Student: The target is an S24 family peptidase from Pseudomonas: MNAALPIEADDKLVSIDDLIHLRSPSVYLVKVDGESMQGAGIFSGDLLVVDRLVESKSGDIIIAAVNGEATCKRMVIREGRVVLVADNPKYPSRYILEGDQFEVWGVVTHSIRDHDRGL

The starting design is a 79-residue minibinder: MTPKELQDSALRLAIRLLEEESPAEVERTARENLAFYEREYARLRGGMSELEQALMELFIRFLERIVRGEFPGLWQSVH

The predicted pose of the binder on its target:
């Protein structure tokens, strides 16, 4: 459920479900700083569209706090345990263990990139 | 001002606000800009696609939340 939305995209390339979702009051904007999710098409400087009411499930990209630190990672359930997986081989997976403070803030549903932004 | 110019300025402002480390500056800037974007969007929305309208509305809600003191703090920018 993670899709990049080009600002200049034609309406015929965006589903009606996407439009309804973007207009939902449960949806927030978050900025990405970092490279851990490049394999999902999420690059540093992107804006993420995050839904705070959708229940996270295995495979979702989420915004979460682990021991007070905010992160964006893919949540994977392995043998009943939450594992936060970066979509970048340079970054190791993080197993959520007993004793960790883990809070899902929301599920990333879209990303927005400013293609005119110079580097 | 054209619909595209409004959209581009909105995107750039959202990025600036999400990069800004001072909560007081974020709130002040959002307050200074909200009425402008509400007014210009109302005037220009008829020339926007449905996607463009949804994105502008998301941006306006982003500003409204900041003005109401609902700024995300910890969640503003993530690694």
């Amino acid at each position: 459920m993670n899709a990049a939305l080009p600002i200049e995209a034609d309406d015929k390339l965006v589903s009606i479900d996407d439009l309804i979702h973007l207009r939902s009051p449960s949806v927030y904007l978050v900025k990405v700083d970092g490279e851990s999710m490049q394999g999902a098409g999420i690059f540093s400087g992107d804006l993420l569209v995050v839904d705070r009411l959708v229940e996270s499930k295995s495979g979702d990209i989420i915004i979460a706090a682990v021991n007070g630190e905010a992160t964006c990672k893919r949540m994977v359930i392995r043998e009943g345990r939450v594992v936060l997986v970066a979509d970048n081989p340079k970054y190791p997976s993080r197993y959520i263990l007993e004793g960790d403070q883990f809070e899902v803030w929301g599920v990333v549903t879209h990303s927005i990139r400013d293609h005119d932004r110079g580097l | 001002m054209t619909p595209k110019e409004l959209q581009d300025s909105a995107l750039r402002l959202a990025i600036r606000l999400l990069e800004e480390e001072s909560p007081a500056e974020v709130e002040r800037t959002a307050r200074e800009n909200l009425a402008f974007y509400e007014r210009e969007y109302a005037r220009l929305r008829g020339g926007m696609s449905e996607l463009e309208q949804a994105l502008m509305e998301l941006f306006i809600r982003f500003l409204e939340r900041i003005v109401r003191g609902e700024f995300p703090g910890l969640w503003q920018s993530v690694h």

Where do they meet?

Tutor: The binder's first helix lies against target L47 and K31, while its third covers target L19, L22, R23 and L29. Its tail pairs backbone to backbone with target K31 and D33, laying side chains on I63, A70 and W105. Nothing here is measured: structures and outcomes alike are computed.

Student: What do the binder replacements I15L and R65Q do together?

Tutor: Predicted binding is unchanged, so the starting design remains the current lead. L15 keeps target L47 and adds K31, while Q65 stays against target Y28 but loses arginine's hydrogen bonds to the P25 and V27 backbone. A gain and a loss may cancel.

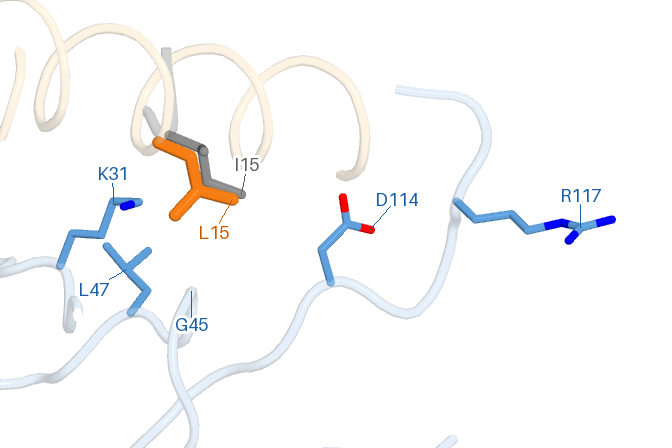
I15L near target K31, L47 and D114, with the old side chain gray, the new one orange and target residues blue. Dashes in these pictures mark polar contacts in a single prediction; the discussion ignores those that don't recur across predictions.

Student: What about Q76K, in the tail?

Tutor: It comes out level in the prediction and is not kept. Both residues bond to target K31 through the backbone, which probably makes the side chain matter little.

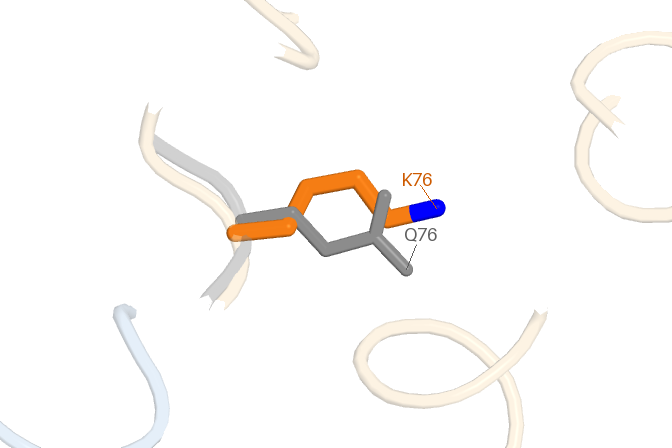
Q76K, with no target residue close enough to draw.

Student: And I15L with W75P?

Tutor: Predicted binding is improved, and this variant becomes the current lead. L15 again adds target K31. In the tail, proline retains target I63 and A70 but gives up tryptophan's contacts with A64, A65 and W105, while the backbone of binder P72 gains a hydrogen bond to target R52. Proline may help shape the tail, but this variant cannot apportion the credit.

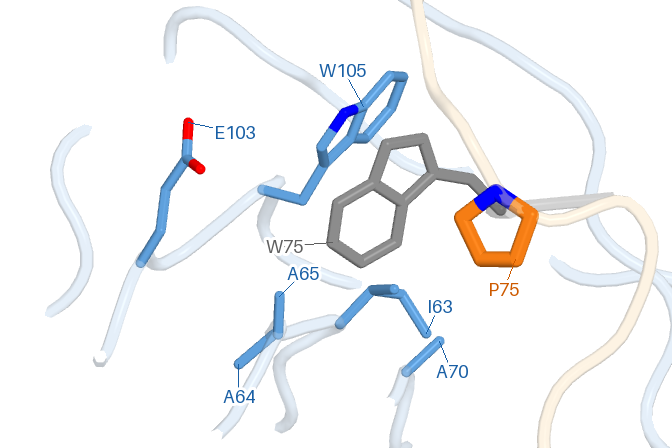
W75P beside target I63, A64, A65, A70 and W105.

Student: How do L51R and L74R fare?

Tutor: They come out behind in the prediction. On the third helix, R51 reaches target D11 and the P6 backbone but leaves L19. In the tail, L74 rests on target Y28, V30 and W105, whereas arginine keeps only W105. Both put charge on largely nonpolar surfaces, a likely cost.

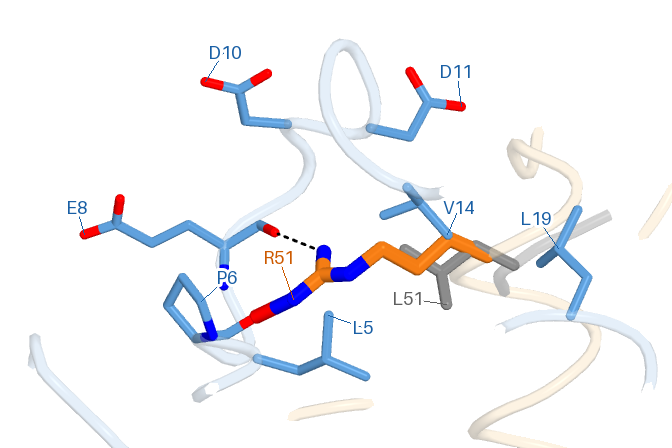
L51R among target P6, D11, V14 and L19.

Student: What does H79Q do at the binder's tip?

Tutor: It comes out ahead in the prediction and joins the current lead. Histidine hydrogen-bonds to the backbone of target D33. Glutamine lies against D33 instead, and its own backbone bonds to target S36 and C72, perhaps seating the tail better.

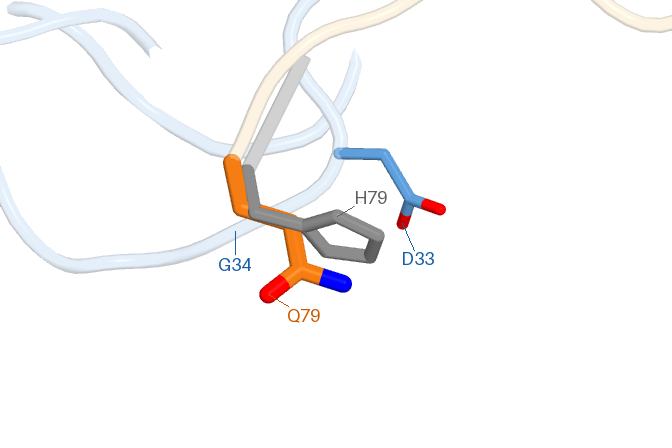
H79Q next to target D33 and G34.

Student: Suppose the third helix takes E50D and L58F.

Tutor: Predicted binding is greatly reduced, with no reliable placement of the binder. In the current lead, E50 forms a salt bridge with target R23, and L58 fits against target L29 and V49. Aspartate may fall short, or phenylalanine may crowd the site.

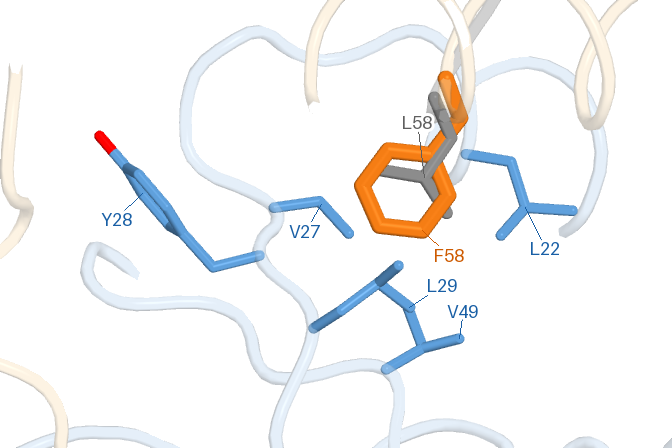
L58F with target L22, V27, L29 and V49.

Student: And L18V with L51H?

Tutor: This variant falls far behind in the prediction, and its position on the target is uncertain. L18 ordinarily covers target L29, V30 and K31, and L51 meets target I7, V14 and L19. A shorter valine or a more polar histidine could spoil that packing.

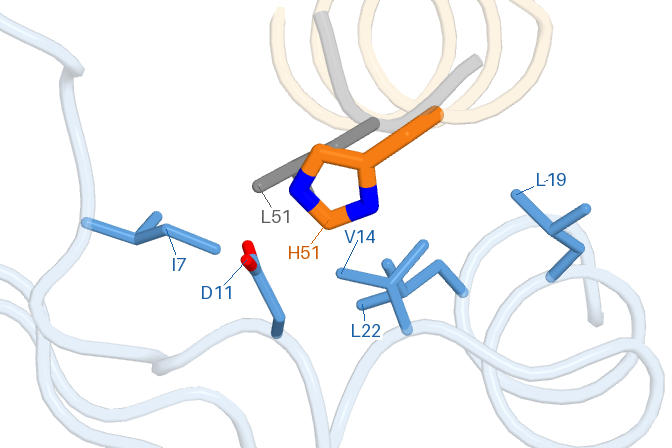
L51H near target I7, V14 and L19.

Student: What happens with V78H alone?

Tutor: Predicted binding is sharply reduced. Valine nestles among target V30, I63, T71 and C72 while its backbone pairs with K31 and D33. Histidine only grazes target D33 and A70, and binder Q76 loses its backbone bond too. The larger, polar ring seems to dislodge the tail.

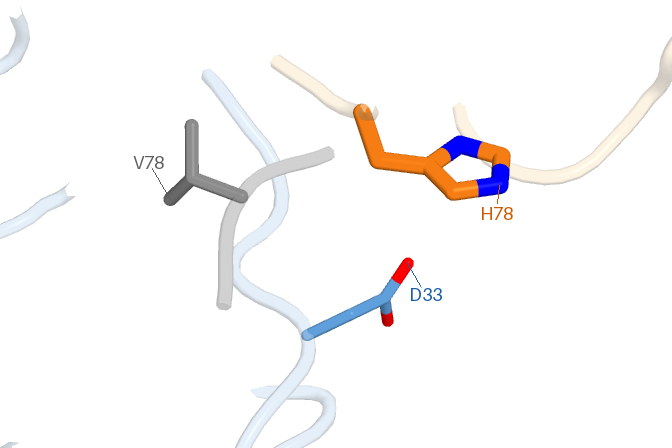
V78H near target D33, with the old binder laid onto the new pose.

Student: How about L15I with L51R?

Tutor: The pair comes out behind in the prediction. I15 holds target L47 but loses K31, and R51 keeps target V14 without leucine's contacts to I7 and L19. Either loss could matter.

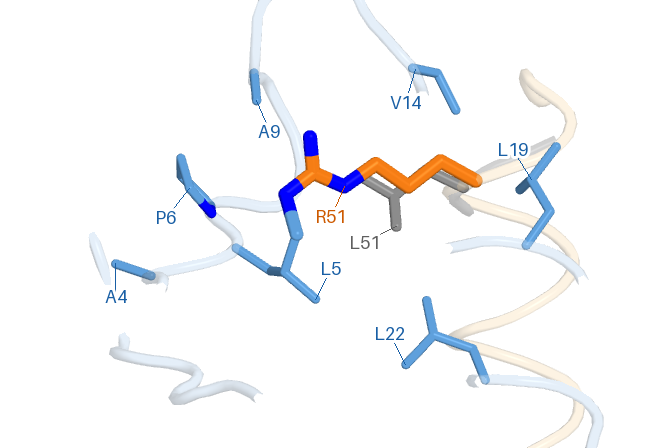
L51R beside target V14, L19 and L22.

Student: And L18M with L55F?

Tutor: Predicted binding is much reduced. M18 preserves leucine's contacts and adds target L47, while F55, on the third helix, keeps target I112 but loses L22. Binder P75 also leaves target W105. These modest shifts do not explain so large a drop.

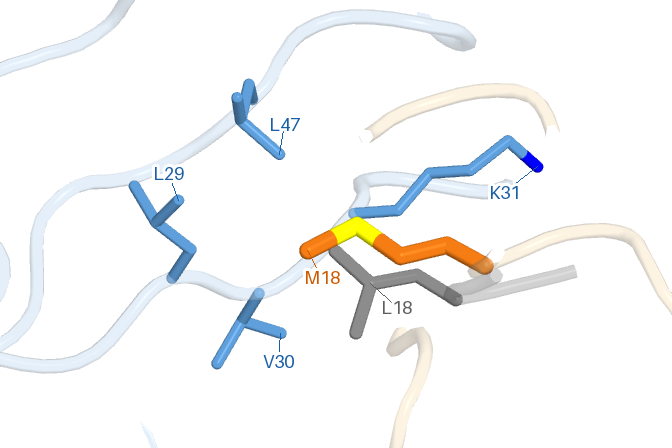
L18M against target L29, V30, K31 and L47.

Student: What does P75L do?

Tutor: It reduces predicted binding. Leucine still touches target I63 and W105 but not A70, and binder Q79 slips off target D33. Proline's rigid ring may suit this stretch better than a flexible nonpolar side chain.

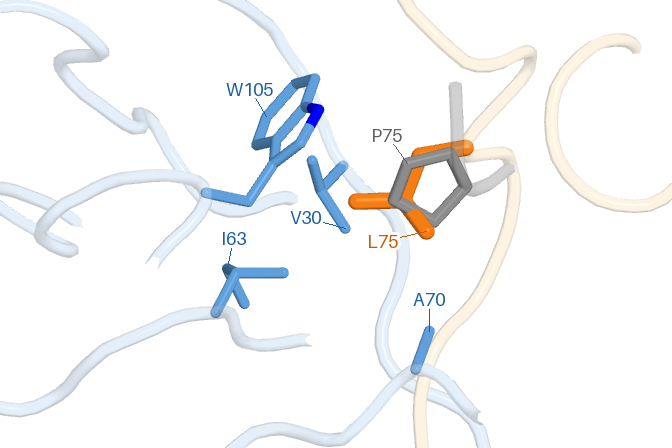
P75L among target V30, I63, A70 and W105.

Student: And L15I by itself?

Tutor: It comes out behind in the prediction, so leucine stays. Isoleucine retains target L47 but loses K31, and a new salt bridge from binder E19 to that lysine evidently does not compensate. This isolates a preference for leucine, whose branching may better reach the lysine's nonpolar stem.

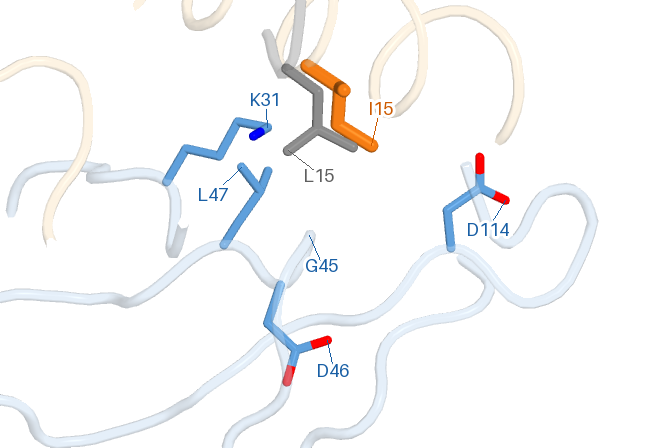
L15I near target K31 and L47.

Student: What about A54Y, on the third helix?

Tutor: Predicted binding is greatly reduced, and no trustworthy bound arrangement emerges. Alanine sits against target L22 and R23, where there is probably no room for tyrosine.

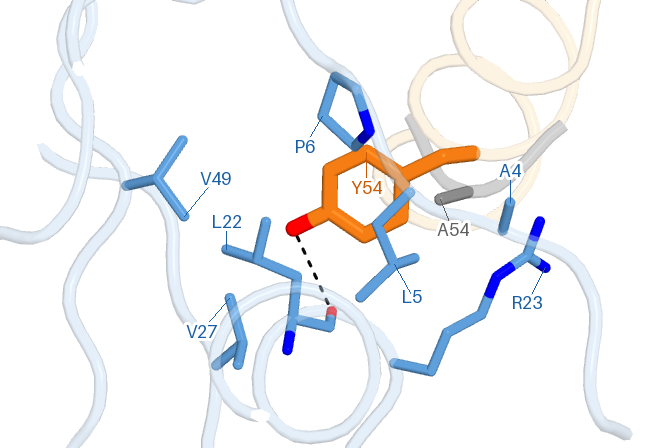
A54Y with target L22, R23 and V27.

Student: And L58W, one turn along?

Tutor: It too lands far behind in the prediction, leaving the new contacts uncertain. Leucine's place against target L29 and V49 appears too tight for an aromatic ring, consistent with the variant containing L58F.

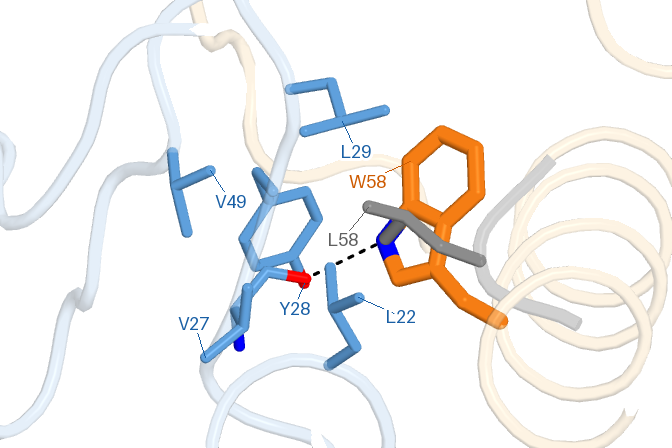
L58W beside target L22, V27, L29 and V49.

Student: How does S77R fare in the tail?

Tutor: Predicted binding is improved, and the current lead takes this replacement. Serine touches target K31, whereas arginine lies against target D33. Binder E19 gains a salt bridge to target K31, and binder L74 reaches target I63. Positive charge near the aspartate may help, though no salt bridge appears between them.

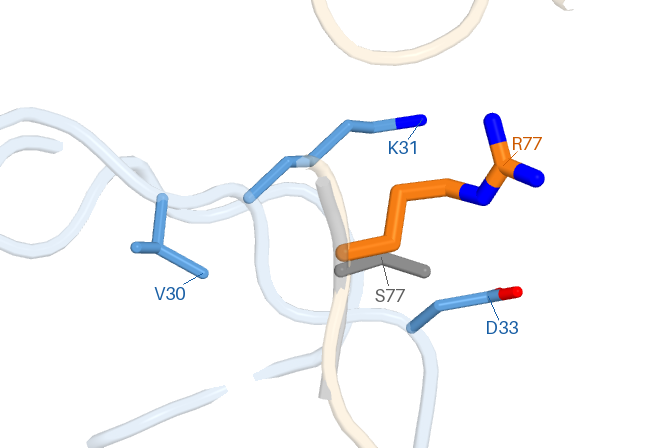
S77R near target V30, K31 and D33.

Student: What about Q53W with L74E?

Tutor: The variant comes out far behind in the prediction. W53 leans on target R23, which glutamine only brushes, and binder E50 loses its salt bridge there while A54 loses its packing. E74 merely skims target W105, abandoning leucine's contacts with Y28, V30, V50, R52 and I63. Charge probably suits that patch poorly, as with L74R, though neither replacement appears alone.

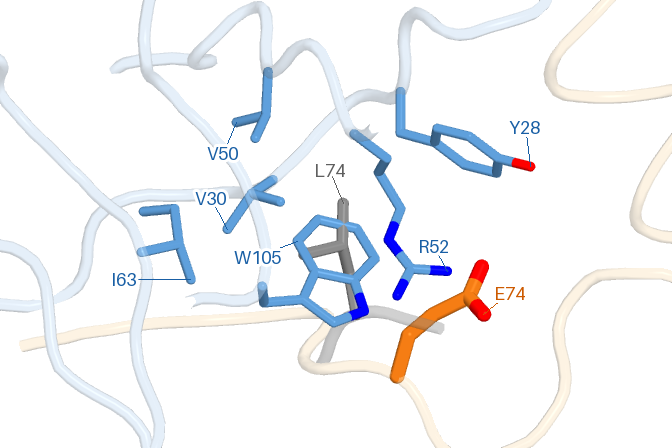
L74E among target Y28, V30, V50, R52, I63 and W105.

Student: And L51V with Q79K?

Tutor: Predicted binding is unchanged, and the current lead stands. V51 touches target V14 and L19 as leucine does, and K79 rests on target D33 as glutamine does, which plausibly explains the tie.

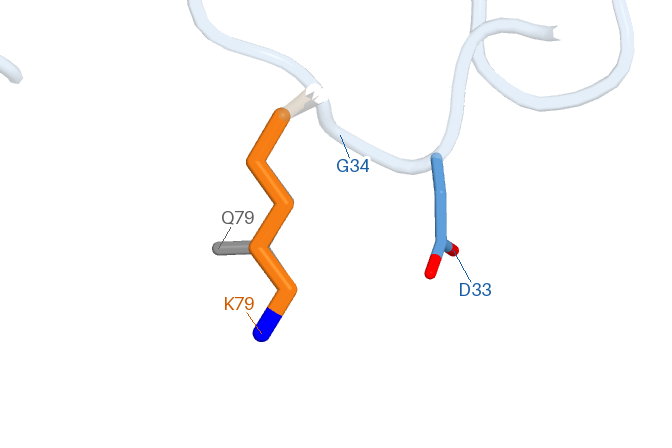
Q79K next to target D33 and G34.

Student: Which design is best overall?

Tutor: The one carrying I15L, W75P, S77R and H79Q, with predicted binding greatly improved over the start: MTPKELQDSALRLALRLLEEESPAEVERTARENLAFYEREYARLRGGMSELEQALMELFIRFLERIVRGEFPGLPQRVQ

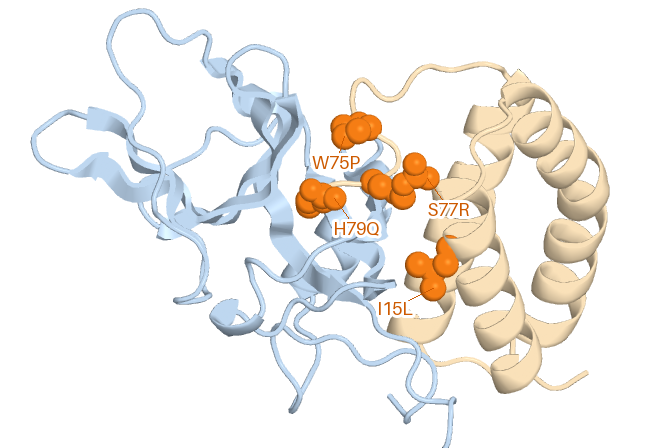
The final complex, with the target pale blue, the binder pale orange and the side chains that differ from the start as orange spheres.

Student: So what does this target want from a binder?

Tutor: The predictions favor closely fitted nonpolar side chains on the helices. That means leucine at binder position 15 against target K31 and L47, alanine at 54 against target L22 and R23, and leucine at 58 on target L29. Paired replacements also suggest keeping leucine at 18 and an aliphatic residue at 51. Alongside these, binder E19 pairs with target K31, and binder E50 and E57 with target R23.

In the tail, they favor backbone pairing with target K31 and D33, anchored by valine at binder position 78, with proline at 75, arginine at 77 and glutamine over histidine at 79. Leucine at 74 covers the patch around target V30 and W105, while 76 tolerates lysine. They disfavor bulky rings at binder positions 54, 58 and 78 and, less certainly, charge at 51 and 74.